# Point mutations in a minibinder against AlgF

An arginine on a helix of the Pseudomonas alginate biosynthesis protein AlgF stood out at this site, surrounded by acidic, basic and nonpolar side chains from a 65-residue minibinder. All structures here were predicted, and every change in binding reflected a model's assessment of the interface rather than a measurement.

Target sequence: MDKNNNGSFTANLYVNGLPVVLNQQRLKLKLRDPRITRRVQLEAETGLADKRASRLITLADHEDDKPLLFTFTAQGDSYAITVSLRGIYDQARLVIEPGTHDLLVSTTERSEFFSISKMGVLRATLIDFETGPAYIDLATESNQIPLYKTVINGMSVFKNVDPNLTGHTAFNNKPVIFVMKIIDKLPLSA

Starting binder: SPSVTNTPAERREAFELMRQIRAKLAAEGENDGDTEEEDRQWVAYLLKHMPFEDLAAIFRKFLAQ

Modelled complex:
């Protein structure tokens, strides 16, 4: 490992074969399909104008949709996670929204960090990953709760709330398992 | 939790715009089974997240084609 590759990396994330994406991406892609109904068009246009909904991290509608590129910037054994895409959310930071506990991006908030678990290796770092896809969960540093997935109005939403402790009626009461495909290992920036 | 605040008059107009949208979709044969109550709940949800001006612009554009 050369001196400029100190544990930061880029990756795609998947759940059950579906790319993890920004809801803005998903809604824009939906509007490019000429076969959608006028109601679906209205709902997608409205969702794009809803500045909260457009920032949600969600699952793509189809397995072959373009995945989102995530940058995991190391700070010790935890990560600041940002997204790369064209537009106003380029380099926006993954955060947890207070009150809802939803995973979304912010252009201004930079306080949330994440740790990675891999087959019982807590706080995994780049040296813990072999070539090929890795099965991981992500936990927020603020409360050490891994992300869970629920479905709200037909859309996947990720939350850092354990449904077993709060009485939530989520479909899946286990932490989300992401498939992580590392794309590039990044040089040390300082 | 912080949210957008819309006036009662703005809320009433948003629901009226949705009623007009429902009538338009029905006339076009594209009402896909969402009930009036589901649509009211959707508008109520949107009004918690969007200023009325932004929502109304979208709904009015849809109504005008």
């Amino acid at each position: 490992m050369d001196k400029n590759n100190n544990g930061s990396f880029t990756a795609n994330l998947y759940v059950n074969g579906l790319p993890v994406v920004l809801n803005q991406q998903r809604l824009k892609l939906k509007l490019r399909d000429p076969r959608i109904t006028r109601r679906v068009q209205l709902e997608a246009e409205t969702g794009l104008a809803d500045k909260r909904a457009s920032r949600l991290i969600t699952l793509a509608d189809h397995e072959d949709d373009k995945p989102l590129l995530f940058t995991f910037t190391a700070q010790g054994d935890s990560y600041a996670i940002t997204v790369s895409l064209r537009g106003i959310y380029d380099q926006a930071r993954l955060v947890i929204e207070p009150g809802t506990h939803d995973l979304l991006v912010s252009t201004t908030e930079r306080s949330e960090f994440f740790s990675i678990s891999k087959m019982g290796v807590l706080r995994a770092t780049l040296i813990d990953f072999e070539t090929g896809p890795a099965y991981i969960d992500l936990a927020t540093e603020s409360n050490q709760i891994p992300l869970y997935k629920t479905v709200i109005n037909g859309m996947s939403v990720f939350k850092n709330v354990d449904p077993n402790l709060t009485g939530h009626t989520a479909f899946n009461n286990k932490p989300v398992i992401f498939v992580m495909k590392i794309i590039d290992k990044l040089p040390l920036s300082a | 939790s912080p949210s957008v605040t819309n006036t009662p008059a703005e809320r009433r107009e948003a629901f009226e715009l949705m009623r007009q949208i429902r009538a338009k979709l029905a006339a076009e044969g594209e009402n896909d089974g969402d009930t009036e109550e589901e649509d009211r709940q959707w508008v109520a949800y949107l009004l918690k997240h969007m200023p009325f001006e932004d929502l109304a612009a979208i709904f009015r554009k849809f109504l005008a084609q």

That arginine, R39, formed salt bridges with binder D34 and D39, while its neighbour R38 paired with binder E28. Further along the target helix, L42 lay among binder I21, W42, F59 and F62. The starting binder served as the first working design.

## 1. F to E at position 62

Computed binding went down when F became E at position 62, in the binder's third helix. The phenylalanine had rested against target R38 and L42. Glutamate still touched L42 and formed a salt bridge with R38, but this apparently could not replace a broad aromatic surface. F62 was retained.

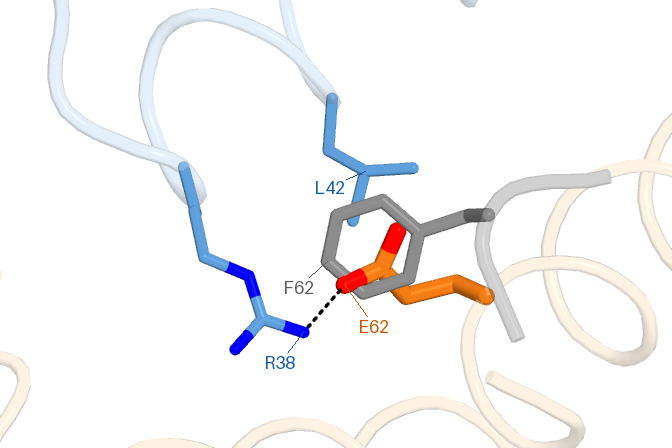
F to E at position 62, with the old side chain in gray, the new one in orange and target R38 and L42 in blue. Here and below, any dashes link polar atoms that lie close in one sampled model; some don't hold up in repeat predictions, and the text doesn't count them.

## 2. H to F at position 49

Mutating H to F at position 49, in the second helix, sent computed binding up. Histidine had lain against target R52, whereas phenylalanine reached both R52 and the target loop residue T100. Binder D32 also gained contact with target R39, and binder W42 with target N153. The larger, less polar ring probably covered this patch better, and F49 entered the working design.

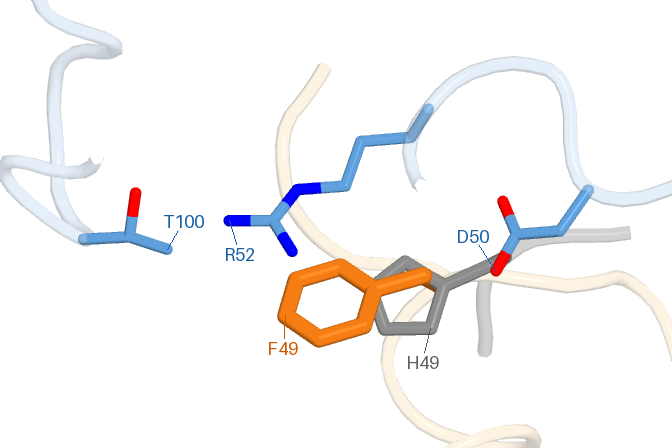
H to F at position 49, beside target D50, R52 and T100.

## 3. L to A at position 46

With L to A at position 46, in the second helix, computed binding held about level. Leucine had touched target T46, while alanine made no lasting target contact. Binder W42 also covered T46, which may have made the leucine dispensable. The working design kept L46.

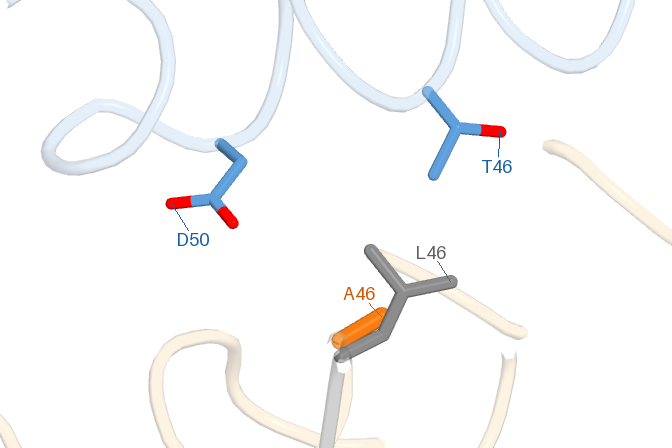
L to A at position 46, with target T46 and D50.

## 4. F to K at position 59

The mutation of F to K at position 59, in the third helix, drove computed binding far down. Phenylalanine had belonged to the nonpolar cluster around target L42, and with lysine the binder could no longer be placed reliably. Burying a charge there plausibly disrupted the interface or the binder's own fold. F59 stayed.

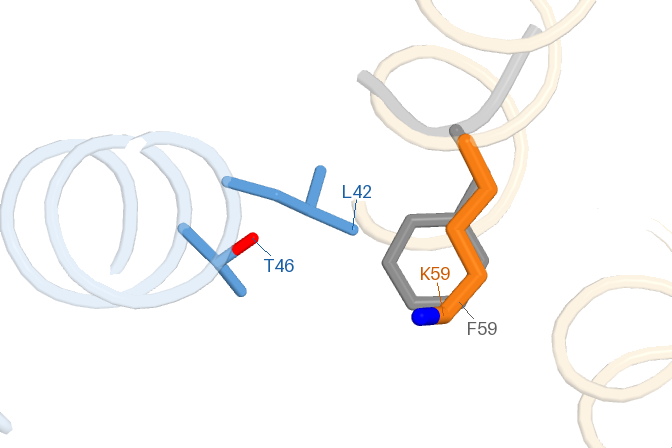
F to K at position 59, with target L42 and T46.

## 5. F to L at position 62

Computed binding fell steeply with F to L at position 62. Besides its side-chain contacts with target R38 and L42, F62 had made a backbone hydrogen bond to R38. The leucine variant yielded no trustworthy bound arrangement, suggesting that hydrophobicity alone was insufficient here. It was set aside.

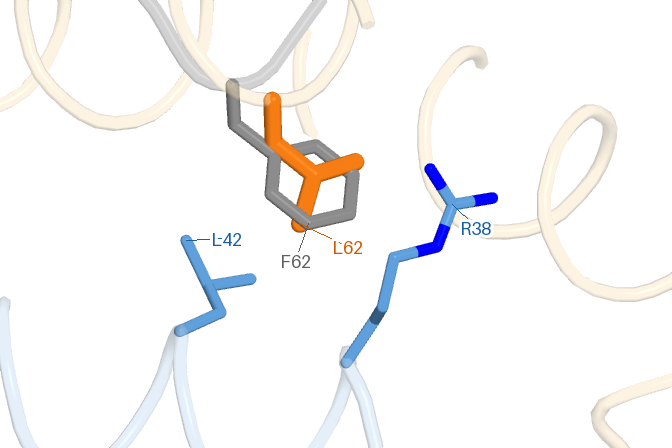
F to L at position 62, with target R38 and L42.

## 6. Q to R at position 65

Changing Q to R at position 65, the binder's C-terminus, lowered computed binding. Glutamine's hydrogen bond to target R38 gave way to a salt bridge with target E45, and binder D39 came near the similarly charged target E43. The new ion pair seemingly did not repay these changes, so Q65 remained.

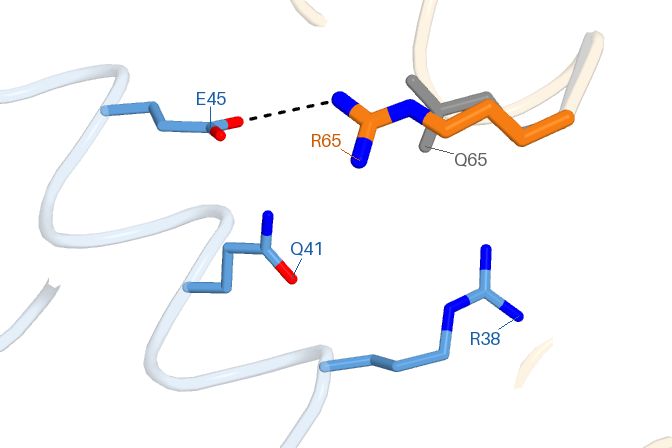
Q to R at position 65, alongside target R38, Q41 and E45.

## 7. M to F at position 18

After M to F at position 18, in the first helix, computed binding went down sharply. Methionine had only grazed target R39. Phenylalanine pressed against it, but binder D34 lost its close packing with R39, as did binder M50 with target D50. The rigid ring may have displaced its neighbours, though the contacts did not fully explain so large a drop. M18 was kept.

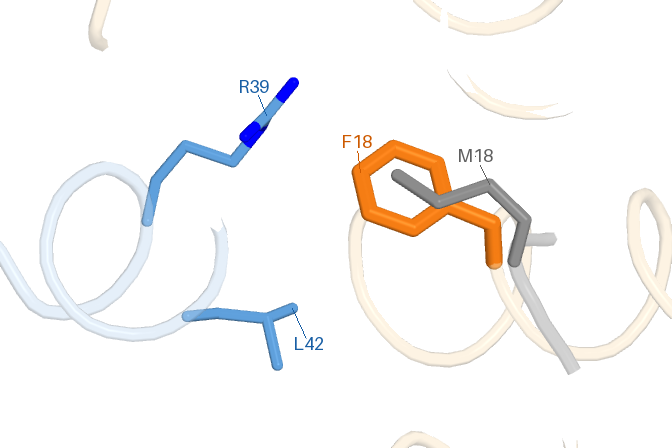
M to F at position 18, near target R39 and L42.

## 8. D to Q at position 39

The mutation of D to Q at position 39, in the second helix, brought computed binding down. Aspartate had formed a salt bridge with target R39, which the neutral glutamine hardly reached. Losing that pairing likely outweighed a new hydrogen bond from binder E30 to target T37. The mutation was dropped.

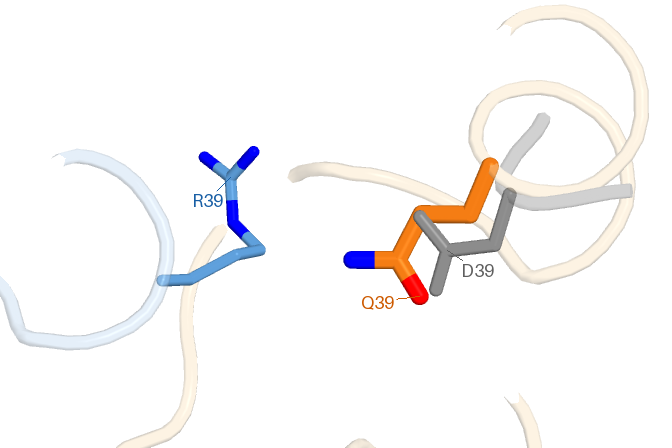
D to Q at binder position 39, facing target R39.

## 9. D to L at position 39

Computed binding declined with D to L at position 39. Leucine lay against target R39 and binder W42 broadened its contacts, but the salt bridges to R39 from binder positions 39 and 32 disappeared. Together with the glutamine trial, this suggested that charge mattered more here than added packing. D39 stayed.

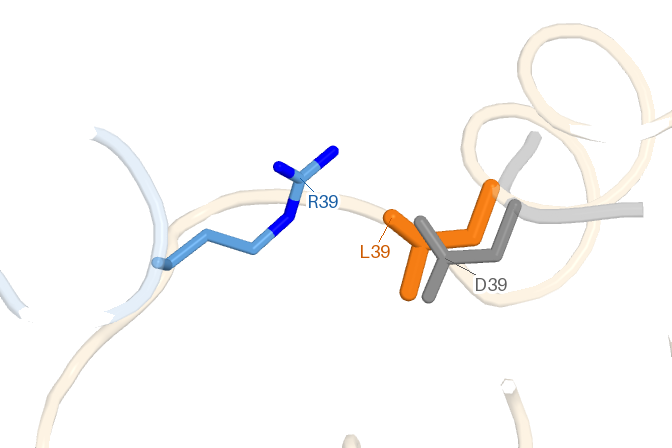
D to L at binder position 39, facing target R39.

## 10. F to I at position 62

Mutating F to I at position 62 took computed binding far down. The ring that had met target R38 and L42 was gone, and no dependable complex emerged. As glutamate and leucine had also lost ground, the position appeared to favor a large, flat side chain. F62 was retained.

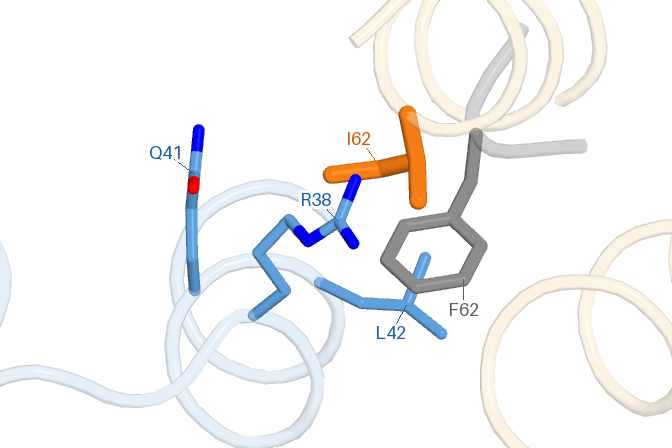
F to I at position 62, with target R38, Q41 and L42.

## 11. R to Y at position 22

With R to Y at position 22, in the first helix, computed binding went down. The binder's arginine had sat close to the positive target R39, and tyrosine removed that apparent repulsion while making only glancing contact. These contacts did not explain the loss. The working design kept R22.

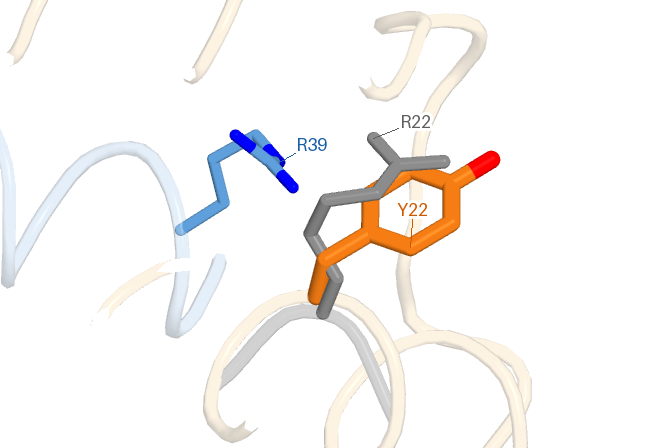
R to Y at position 22, near target R39.

## 12. D to V at position 34

Computed binding went up with D to V at position 34, in the loop between the first two helices. Aspartate had paired with target R39 but also sat near the negative target E43. Valine gave up the salt bridge while staying against R39, and binder W42 gained contact with target L42. Relief of the repulsion from E43 was a plausible cause, especially with other binder acids available to R39. V34 joined the working design.

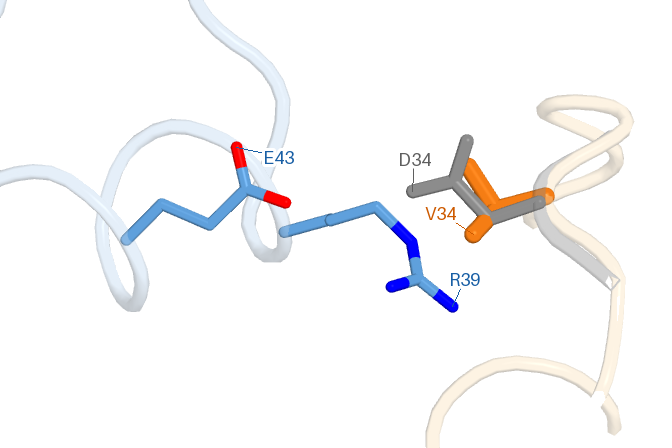
D to V at position 34, beside target R39 and E43.

## 13. M to G at position 18

Changing M to G at position 18 reduced computed binding. Methionine's light touch on target R39 vanished. Binder N31 gained a hydrogen bond to R39, but binder D32 lost its salt bridge there, and binder W42 and F59 drew away from target N153 and L42, respectively. Since phenylalanine had also fared poorly, methionine may have been suitably sized to support the surrounding structure. It was kept.

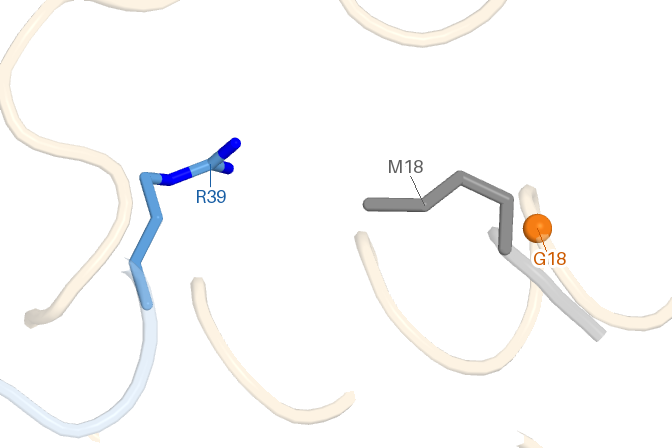
M to G at position 18, near target R39.

## 14. Q to N at position 65

The mutation of Q to N at position 65 left computed binding essentially unchanged. The shorter amide merely brushed target R38 instead of hydrogen bonding to it. That bond therefore seemed to count for little, and the earlier drop with arginine more likely reflected its charge or bulk. Q65 remained.

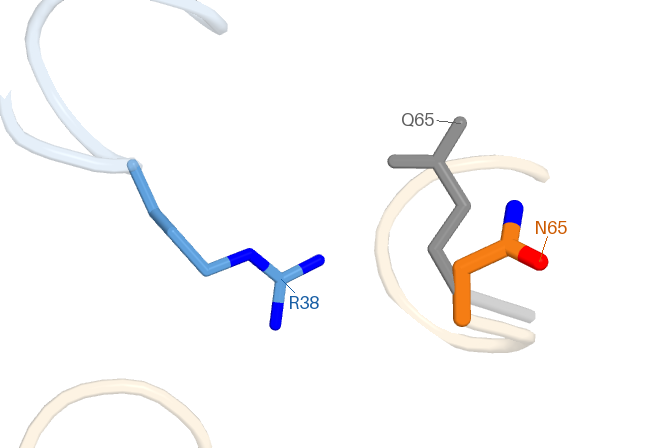
Q to N at position 65, next to target R38.

## 15. S to Y at position 3

After S to Y at position 3, in the N-terminal loop, computed binding rose. Serine had no consistent partner on the target, whereas tyrosine settled against target T100. Binder P2 also reached target E97, although binder M50 left target A49. The ring probably helped anchor the tail at the edge of the site, and Y3 was carried forward.

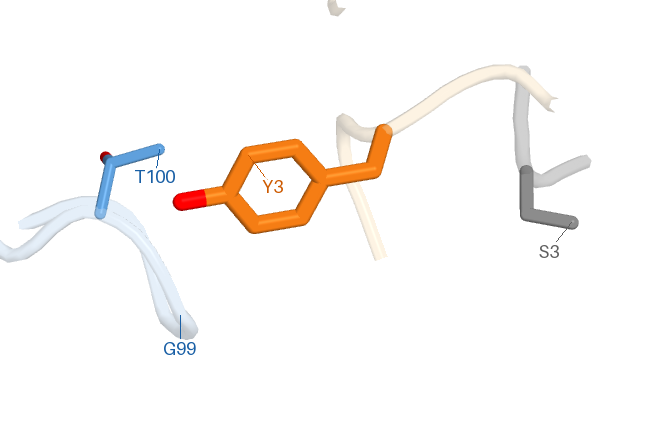
S to Y at position 3, with the old binder overlaid on the new pose near target G99 and T100.

## 16. V to K at position 34

Computed binding stayed about the same with V to K at position 34. Lysine preserved valine's contact with target R39 and added a salt bridge to target E43. Their similar showing suggested that removing the aspartate mattered more than supplying an opposite charge. V34 was retained.

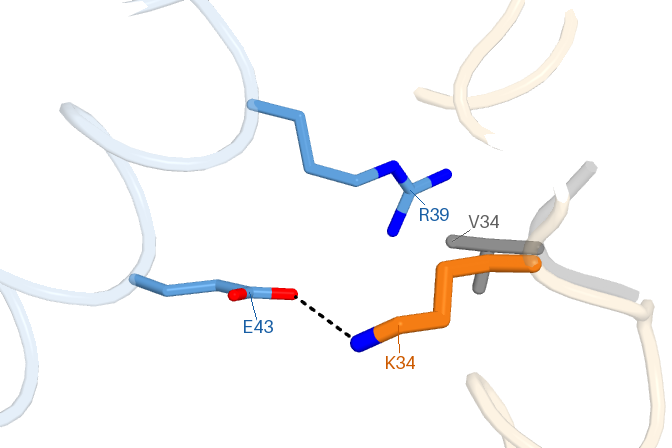
V to K at position 34, beside target R39 and E43.

## The resulting design

The best design combined H to F at position 49, D to V at position 34 and S to Y at position 3. Its computed binding was far above that of the start, and its interface was predicted with confidence.

Final binder: SPYVTNTPAERREAFELMRQIRAKLAAEGENDGVTEEEDRQWVAYLLKFMPFEDLAAIFRKFLAQ

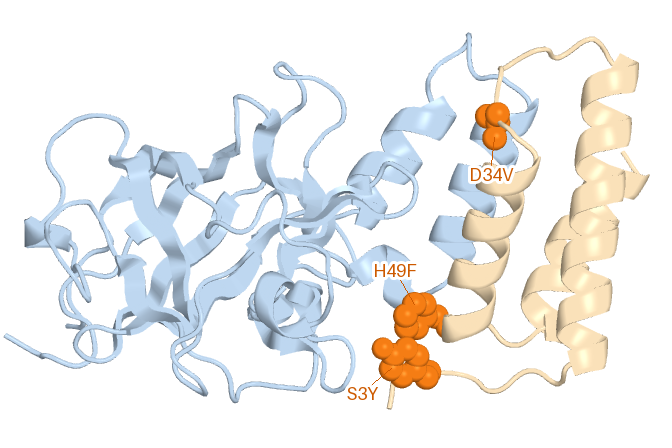
The whole final complex, with AlgF in pale blue, the binder in pale orange and the side chains that differ from the start as orange spheres.

## What the predictions favored against AlgF

The predictions favored a nonpolar cluster around target L42, supplied by binder I21, W42, F59 and F62. Phenylalanine outperformed every alternative tried at position 62. Target R39 was best met by an acid at binder position 39, while position 34, which also faced target E43, did better with valine or lysine than with aspartate. Aromatic rings at binder positions 49 and 3 extended the interface to target T100. Binder positions 46 and 65 tolerated shorter side chains.

The changes most strongly disfavored in the binder were aliphatic residues at position 62, lysine at 59 and phenylalanine at 18. Glutamate at 62, glycine at 18, tyrosine at 22, arginine at 65 and neutral residues at 39 also lowered computed binding. No mutation that gave the substituted residue a new salt bridge raised it, so the predictions favored preserving the aromatic core and the D39 pairing, then adding aromatic contact at the rim.